Changing a nanobody against a bacterial nucleotidyl transferase domain

The binder covers a surface of helices and loops on a bacterial polymerase nucleotidyl transferase domain-containing protein. The patch combines a leucine-rich stretch, ending in an aspartate, with nearby tyrosines and arginines.

Target sequence: MNIKTVKEYEYYRKNWRDYSNRLKSEVLKVLPDAEVYVFGSVVRGNTHPTSDIDVLIVSREFKNIKKRIETHAQLRLLFLDIPFEFHLITPEKLPFYKKMAKGAIVRV

Starting nanobody: EVQLVESGGGLVQAGGSLRLSCAASGSTSNIGLMGWYRQAPGKQRVVVASITPGLRTEYSNSVKGRFTISRDNAKNTVYLQMNSLKPEDTAVYYCWLRTKGFRHYWGQGTQVTVSS

Predicted starting complex, target first:
């Protein structure tokens, strides 16, 4: 990762709430049932220069593995410039992520 | 305000090639991600390729290995080299960019038609 990319990532990490709201708007266009959460270091406030913005996208549609793979690819294309790390899950896995996050999780 | 103008579309035989160009003008100091979308008849507009200011690229699975996106930051121009074209690539192709302020700009579109 070069220094220009590190500086751009820092800008997006500082503004993660705004960009996460923008992400939610795009997701809802194709997945109306989706819930979007951000968790991890950006929520705790202890990021490193290479830290990602961990994003959890919850939808019943993701039980279809083809739909999950296609959605992940589309999000990567749309947000290539933002250091998102996408986690696409079905609703029954949400309690595990909430427990793992230990309170460092915010619904968008 | 940003204006986007595409060029390079047309009719081509399957297996052929086309190169699309798109120049951005106006208030171009805050341009971020640039890319290409396409919209086939009766379908939704979908992204096929994107490129960052640092020249990192990503492609949809349907065009990987056949299409190459590039950009000239000095000219604020993005290109799409389309090789090994197939009838399913037939669509209106739209240049697109997003500023760091998350403003979106679209070109008017250019028709690409691939005959069998």
């Amino acid at each position: 990762m070069n220094i220009k990319t590190v500086k751009e990532y820092e800008y997006y990490r500082k503004n993660w709430r705004d960009y996460s709201n923008r992400l939610k708007s795009e997701v809802l266009k194709v997945l109306p049932d989706a819930e979007v959460y951000v968790f991890g270091s950006v929520v705790r406030g202890n990021t490193h220069p290479t830290s990602d913005i961990d994003v959890l996208i919850v939808s019943r549609e993701f039980k279809n593995i083809k739909k999950r793979i296609e959605t992940h690819a589309q999000l990567r294309l749309l947000f290539l410039d933002i250091p998102f790390e996408f986690h696409l899950i079905t609703p029954e896995k949400l309690p595990f992520y909430k427990k793992m996050a230990k309170g460092a999780i915010v619904r968008v | 305000e940003v204006q986007l103008v595409e060029s390079g579309g047309g009719l081509v035989q399957a297996g052929g090639s086309l190169r699309l160009s798109c120049a951005a003008s106006g208030s171009t100091s805050n341009i971020g991600l640039m890319g290409w979308y396409r919209q086939a008849p009766g379908k939704q507009r979908v992204v096929v390729a994107s490129i960052t200011p640092g020249l990192r690229t990503e492609y949809s699975n349907s065009v990987k290995g056949r299409f190459t996106i590039s950009r000239d930051n000095a000219k604020n121009t993005v290109y799409l080299q389309m090789n090994s074209l197939k009838p399913e690539d037939t669509a209106v192709y739209y240049c697109w960019l997003r500023t760091k302020g998350f403003r979106h700009y679209w070109g008017q579109g250019t028709q690409v038609t691939v005959s069998s």

All structures, and all gains, losses and ties in binding, are computed rather than measured. Residues are numbered sequentially along each chain, not by an antibody scheme.

At the start, the nanobody's CDR1, CDR2 and framework Val47 lie against the target's Arg76 to Asp81 stretch, while CDR3 also reaches the target's Tyr19 and Arg22. Each round alters the template, meaning the best design so far, and is compared with it.

Round 1. Changing threonine 57 to histidine in CDR2 and arginine 98 to phenylalanine in CDR3 gives a variant predicted to bind far more weakly than the template. Arg98 hydrogen-bonds to the backbone of target Leu78 and forms a salt bridge with target Asp81, neither of which a phenyl ring can do. Thr57 only grazes target Leu80. Losing the arginine is the likelier cause, but the variant has no reliable pose and the changes are not separated.

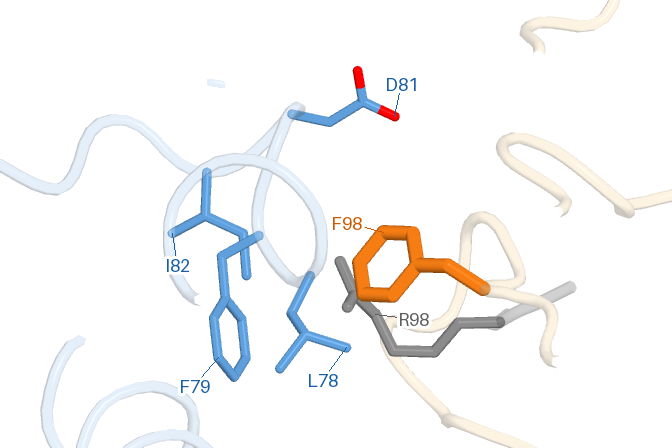
Arginine 98 to phenylalanine near target Leu78, Phe79, Asp81 and Ile82, with the old side chain gray, the new one orange and target residues blue. The close-ups each come from a single predicted structure, whose polar contacts are dashed; only those that persist from model to model count as bonds in the text.

Round 2. When CDR2 takes serine 50 to glutamate and arginine 56 to proline, predicted affinity falls steeply. In the template, Ser50 hydrogen-bonds to the backbone of target Leu77, and Arg56 to that of target Leu80. The variant cannot be placed with confidence. Glutamate may crowd a charge against a leucine, while proline donates no hydrogen bond and restricts the loop, so either could be responsible.

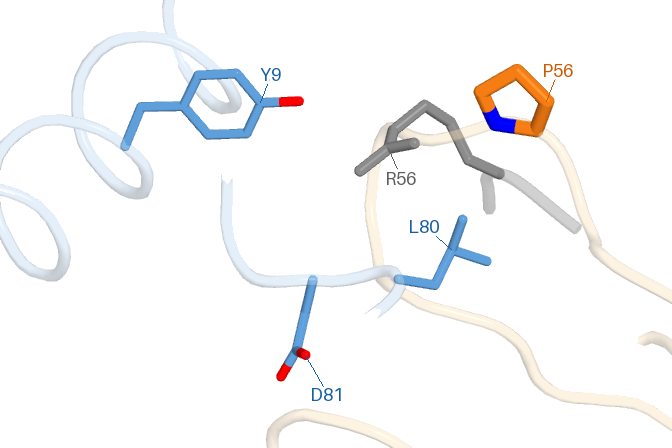
Arginine 56 to proline, laid onto the template's pose near target Tyr9, Leu80 and Asp81.

Round 3. If the binder is given leucine 55 to glycine in CDR2 and histidine 104 to glutamine in CDR3, it is expected to bind about as before. Neither original residue has a lasting contact with the target. Gly55 gains none, and Gln104 merely brushes target Glu26, so both positions seem peripheral. The template stays.

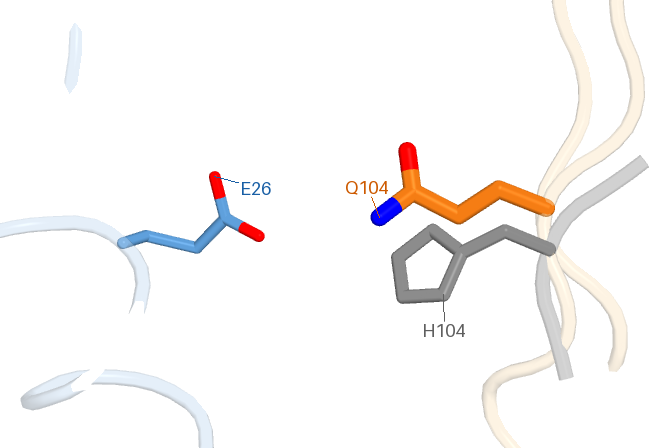
Histidine 104 to glutamine beside target Glu26.

Round 4. The variant with phenylalanine 102 to valine in CDR3 is predicted to bind far more weakly. Phe102 rests against target Tyr19, Arg22 and Phe79, and with valine no dependable pose emerges. Valine is also hydrophobic, but it probably lacks the reach and flat face needed to span two aromatic rings and an arginine.

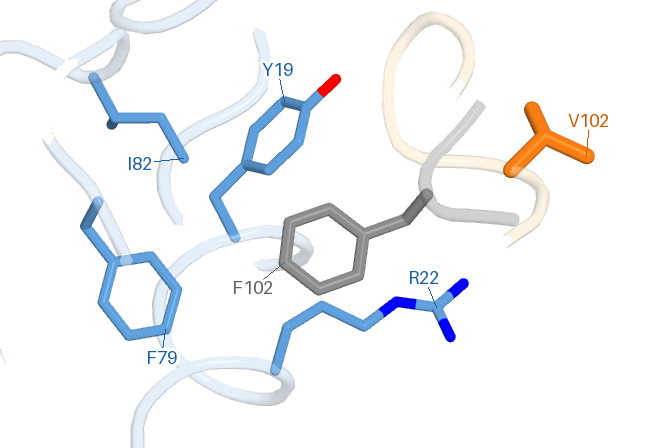
Phenylalanine 102 to valine, laid onto the template's pose near target Tyr19, Arg22, Phe79 and Ile82.

Round 5. With arginine 98 to lysine and glycine 101 to glutamate, both in CDR3, modelled affinity slips. Lys98 keeps the bonds to target Leu78 and Asp81, and Glu101, like the glycine, hardly meets target Arg22. However, binder Lys100 loses its backbone hydrogen bond to target Tyr19, while binder Val47 gains one to target Gln74. This suggests a small shift in fit, which either change could cause.

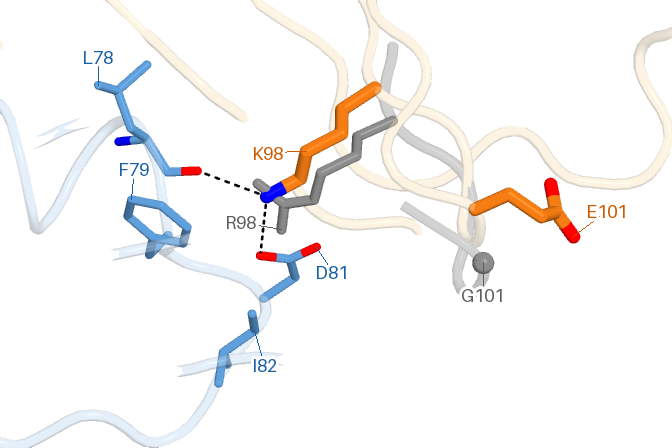
Arginine 98 to lysine and glycine 101 to glutamate, with target Leu78, Phe79, Asp81 and Ile82.

Round 6. Given arginine 56 to isoleucine in CDR2, the binder is expected to bind less well. Isoleucine packs against target Leu80 and removes a positive charge from beside target Arg76, but it gives up the hydrogen bond to the Leu80 backbone. That bond appears to be worth more than the packing and the relief from repulsion together.

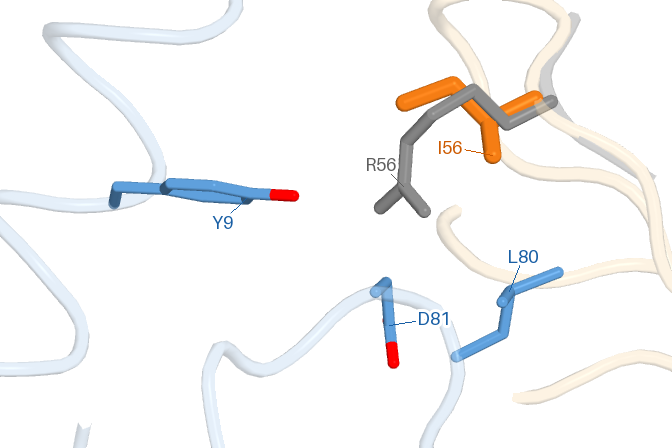
Arginine 56 to isoleucine near target Tyr9, Leu80 and Asp81.

Round 7. The CDR3 variant with lysine 100 to methionine and phenylalanine 102 to tryptophan is predicted to bind more tightly, and becomes the template. Met100 keeps the backbone hydrogen bond to target Tyr19 and adds packing against target Glu8, Tyr11 and Tyr12. Trp102 retains the phenylalanine's partners and extends to target Ile82. A flexible nonpolar chain suits tyrosine rings, and a larger ring system covers more surface, so both may contribute.

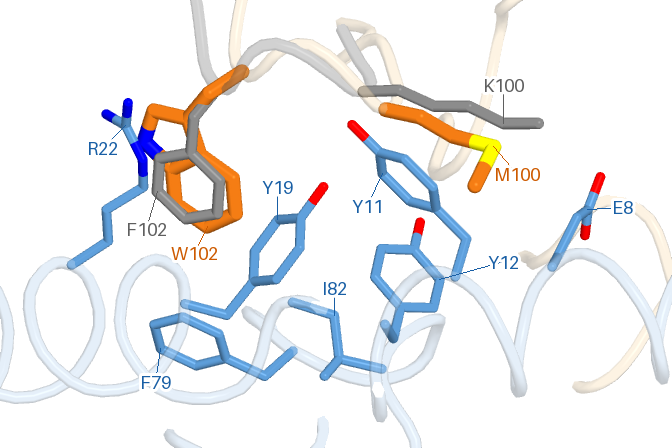
Phenylalanine 102 to tryptophan and lysine 100 to methionine among target Glu8, Tyr11, Tyr12, Tyr19, Arg22, Phe79 and Ile82.

Round 8. With threonine 28 to isoleucine in CDR1 and glutamate 58 to alanine in CDR2, predicted affinity climbs, and both are carried forward. Position 28 has no stable target contact in either form. Ala58 gives up the salt bridge that Glu58 makes with target Arg76 in the template, but still packs against target Leu77 and Leu80. Binder Leu33 now reaches Leu80 too. A small nonpolar residue may sit better between these leucines than a carboxylate, although it is not tested alone.

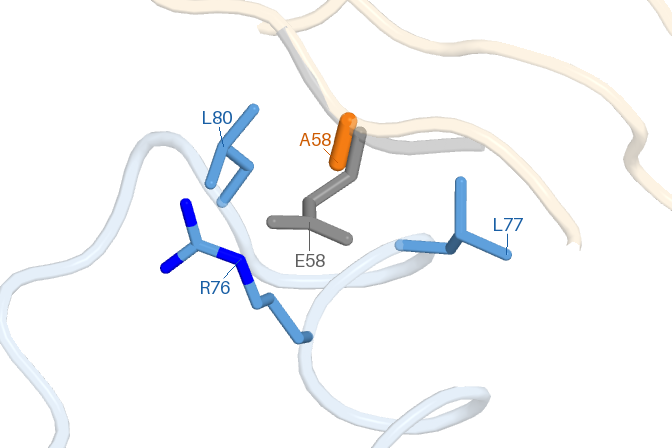
Glutamate 58 to alanine beside target Arg76, Leu77 and Leu80.

Round 9. If proline 53 is changed to tyrosine in CDR2, the binder is expected to bind better, and this becomes the template. Proline only skims target Glu8 and Asp81, whereas the longer tyrosine lies against target Asn2 and Lys4. The added surface plausibly outweighs the loss of a backbone hydrogen bond from binder Leu33 to target Asp81.

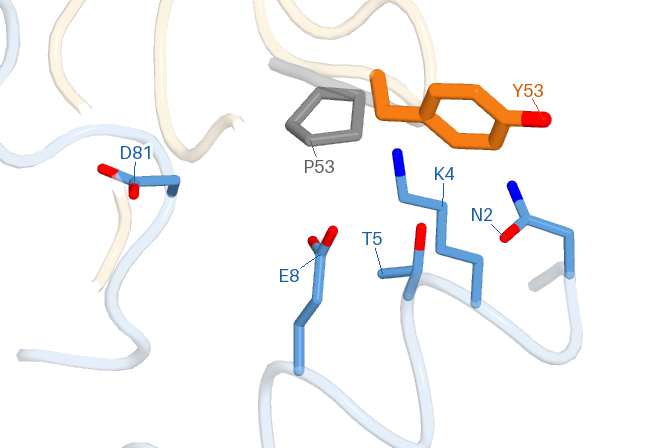
Proline 53 to tyrosine near target Asn2, Lys4, Thr5, Glu8 and Asp81.

Round 10. Pairing serine 50 to valine with tyrosine 59 to methionine in CDR2 gives far weaker predicted binding. Val50 packs against target Leu77 and Leu80 but cannot make serine's hydrogen bond to the Leu77 backbone. Binder Leu33 also loses target Leu78 and Leu80, and binder Tyr53 loses target Asn2. Position 59 scarcely reaches Leu77 in either form, so suspicion falls on the branched valine, which may push its neighbours out of place.

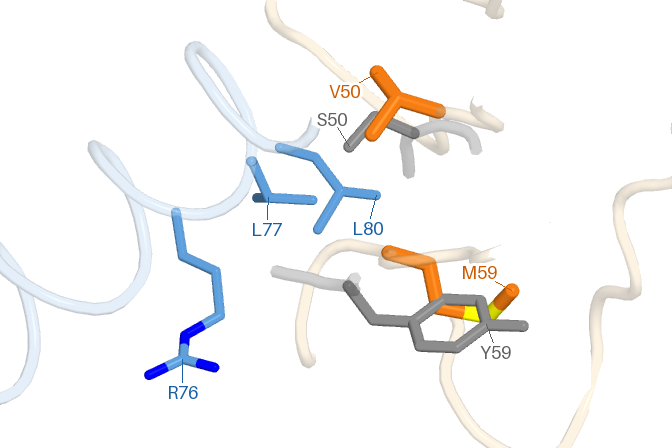
Serine 50 to valine and tyrosine 59 to methionine, with target Arg76, Leu77 and Leu80.

Round 11. When threonine 57 is changed to asparagine in CDR2, modelled affinity is preserved, and the template stays. Thr57 makes a backbone hydrogen bond to target Arg76 in this template, while Asn57 only brushes target Leu80. The bond's disappearance without a clear cost suggests that it adds little.

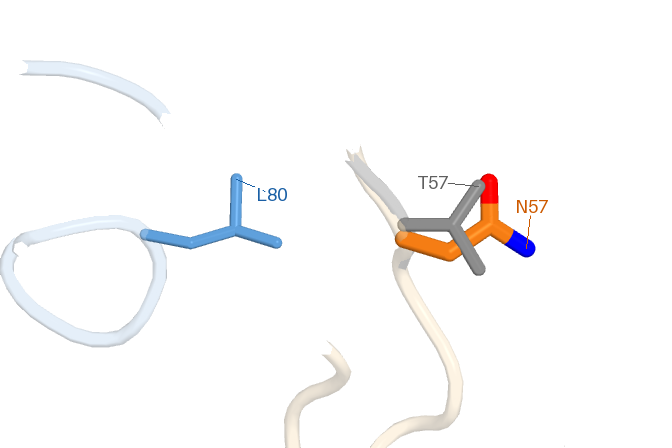
Threonine 57 to asparagine beside target Leu80.

Round 12. Given tyrosine 59 to histidine in CDR2, the binder is expected to bind no differently, so the change is not kept. Both rings make only glancing contact with target Leu77, and binder Ser50 loses its packing on that leucine without evident penalty. Tolerance here fits the idea that valine did the harm in round 10.

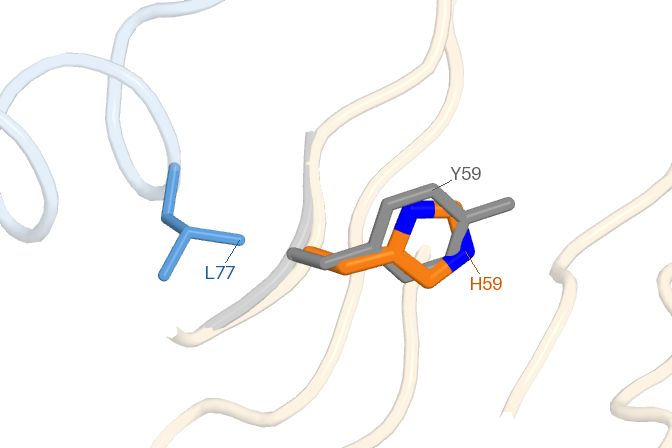
Tyrosine 59 to histidine beside target Leu77.

Round 13. The variant with isoleucine 31 to glutamate in CDR1 and tyrosine 59 to arginine in CDR2 is predicted to bind about as well as the template, which stays. Ile31 grazes target Glu8, and Glu31 grazes both it and target Lys4. Arg59 remains at the fringe of target Leu77, on which binder Ser50 again stops packing. Both positions seem far enough out to accept a charge.

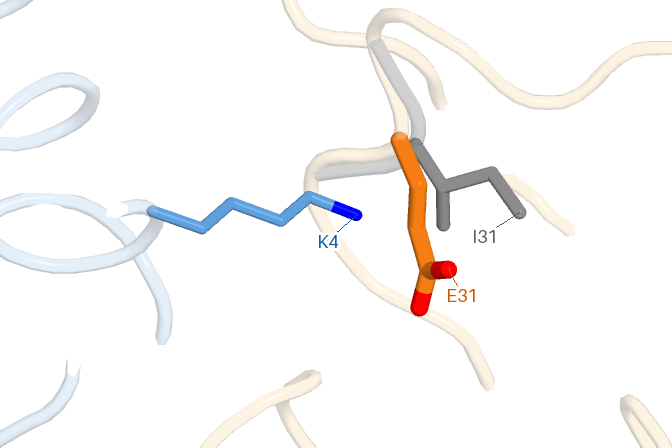
Isoleucine 31 to glutamate beside target Lys4.

Round 14. With isoleucine 31 to valine and glycine 32 to aspartate in CDR1, predicted affinity drops sharply. Val31 loses only a faint touch on target Glu8. Gly32 lies lightly against target Tyr12 and Asp81, and aspartate there puts a negative charge near target Glu8 and Asp81. Binder Leu33 loses target Leu78, and binder Met100 loses Glu8. Repulsion and crowding at position 32 are the likely explanation.

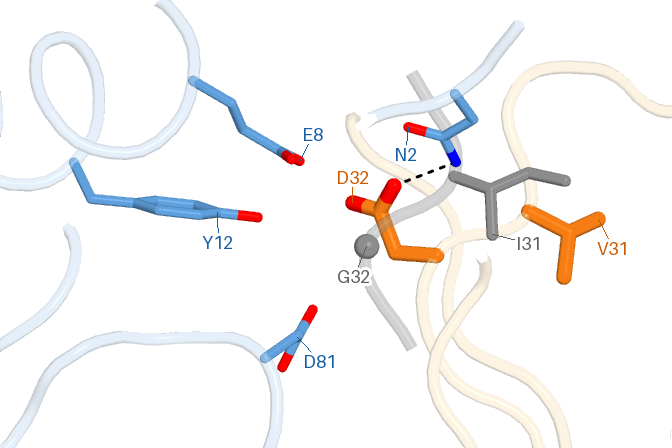
Glycine 32 to aspartate and isoleucine 31 to valine, with target Asn2, Glu8, Tyr12 and Asp81.

Round 15. If CDR2 is given serine 50 to valine and arginine 56 to valine, the binder is expected to bind far worse. No trustworthy pose is found. Valines cannot replace the side-chain hydrogen bonds from Ser50 to target Leu77, or from Arg56 to target Leu80 and, in this template, Tyr9. As rounds 6 and 10 suggest, this stretch seems to need polar partners for its backbone despite its greasy side chains.

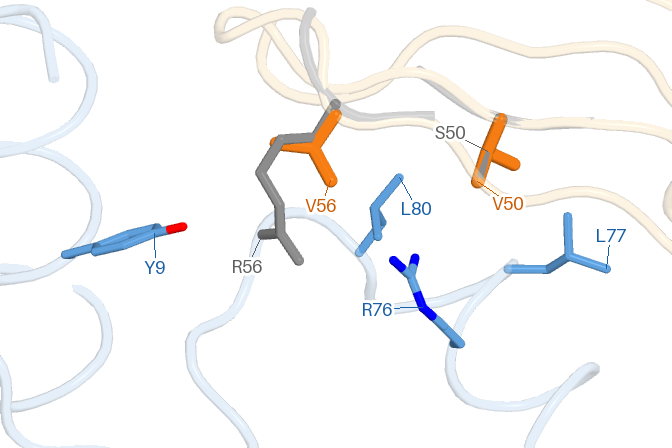
Arginine 56 to valine and serine 50 to valine, laid onto the template's pose near target Tyr9, Arg76, Leu77 and Leu80.

Round 16. The variant with isoleucine 31 to valine in CDR1 and tyrosine 53 to serine in CDR2 ties with the template in predicted binding, and is not adopted. Val31 skims target Glu8 as isoleucine does. Ser53 trades packing on target Asn2 and Lys4 for a hydrogen bond to Glu8, apparently an even exchange. The tie also points to the aspartate as the problem in round 14.

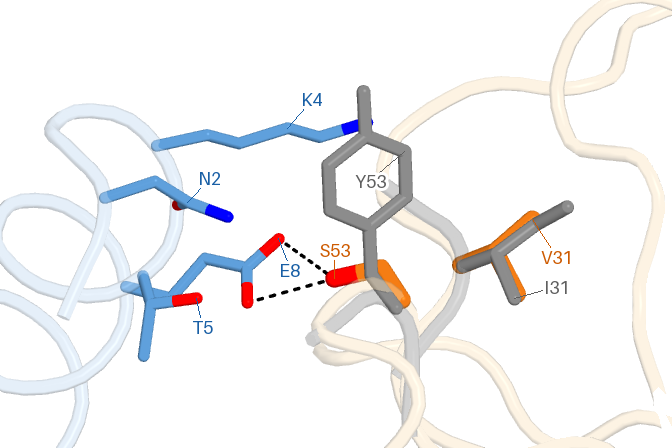
Tyrosine 53 to serine and isoleucine 31 to valine, with target Asn2, Lys4, Thr5 and Glu8.

Round 17. When glycine 32 is changed to glutamate in CDR1, modelled affinity falls a long way. Glu32 gains a salt bridge with target Lys4 but presses against the acidic target Glu8 and Asp81. Binder Leu33 loses target Leu78 and binder Tyr53 loses target Asn2, though binder Val47 gains a backbone hydrogen bond to target Gln74. The new bonds apparently cannot offset an acid wedged between two others.

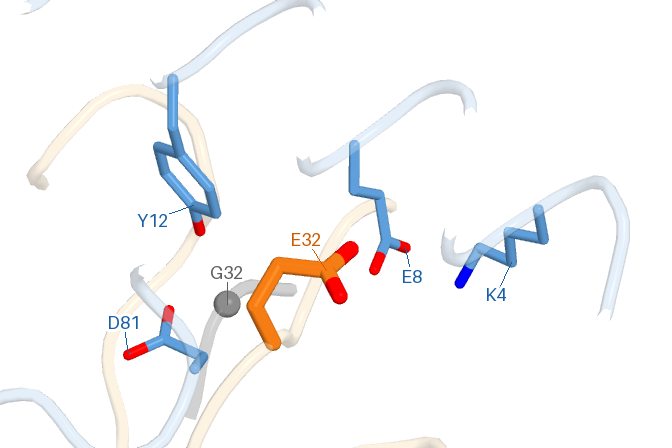
Glycine 32 to glutamate among target Lys4, Glu8, Tyr12 and Asp81.

Round 18. Given methionine 100 to arginine in CDR3, the binder is expected to bind less well. Arg100 keeps the backbone hydrogen bond to target Tyr19 and the packing on target Tyr11 and Tyr12. It loses contact with target Glu8 instead of forming a salt bridge, and binder Tyr53 loses target Asn2. Together with round 7, this suggests that the site prefers a neutral chain to a positive one.

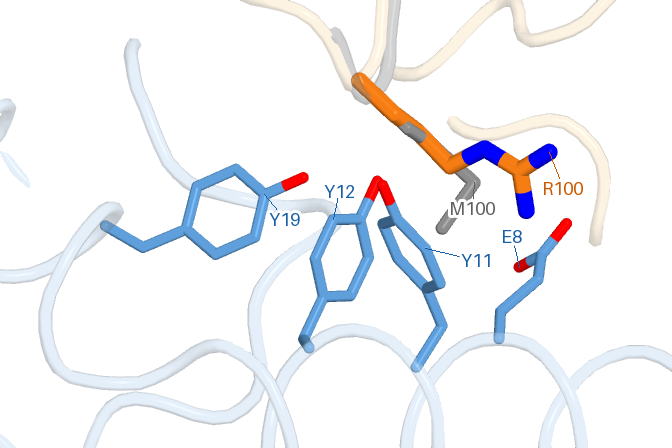
Methionine 100 to arginine near target Glu8, Tyr11, Tyr12 and Tyr19.

The best design is the template from round 9, which carries Ile28, Tyr53, Ala58, Met100 and Trp102. It is predicted to bind far better than the starting nanobody, with a confidently modelled interface.

Final nanobody: EVQLVESGGGLVQAGGSLRLSCAASGSISNIGLMGWYRQAPGKQRVVVASITYGLRTAYSNSVKGRFTISRDNAKNTVYLQMNSLKPEDTAVYYCWLRTMGWRHYWGQGTQVTVSS

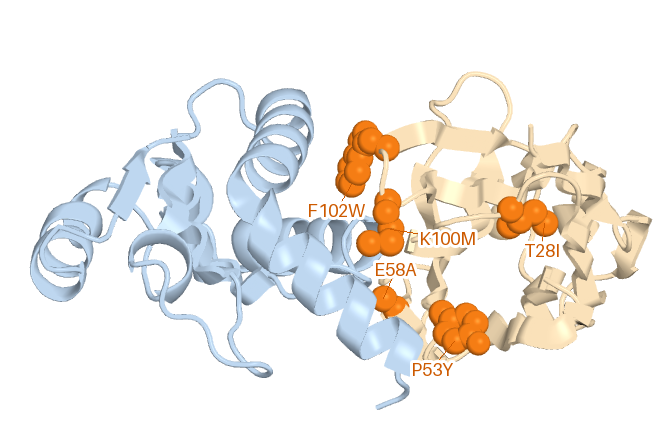
The final complex, with the target pale blue, the binder pale orange and side chains that differ from the start as orange spheres.

For this target, the predictions favor a binder that covers the leucine-rich stretch while also bonding to its backbone. Binder Leu33, Val47, Thr52 and a small Ala58 supply the packing. Binder Ser50, Arg56 and Arg98 hydrogen-bond to the backbones of target Leu77, Leu80 and Leu78 respectively, and Arg98 also pairs with target Asp81. In CDR3, the predictions favor a large aromatic residue at 102 and a long, neutral one at 100 against the target's tyrosines. Binder position 53 can work through either tyrosine packing or a serine hydrogen bond, while 31, 55, 57, 59 and 104 appear to allow some variety.

The changes to avoid are an acid in place of Gly32, a small side chain at 102, a positive charge at 100, and nonpolar replacements for the hydrogen-bonding residues. That last warning is firmest for Arg56, since Ser50 and Arg98 are only ever changed alongside another residue.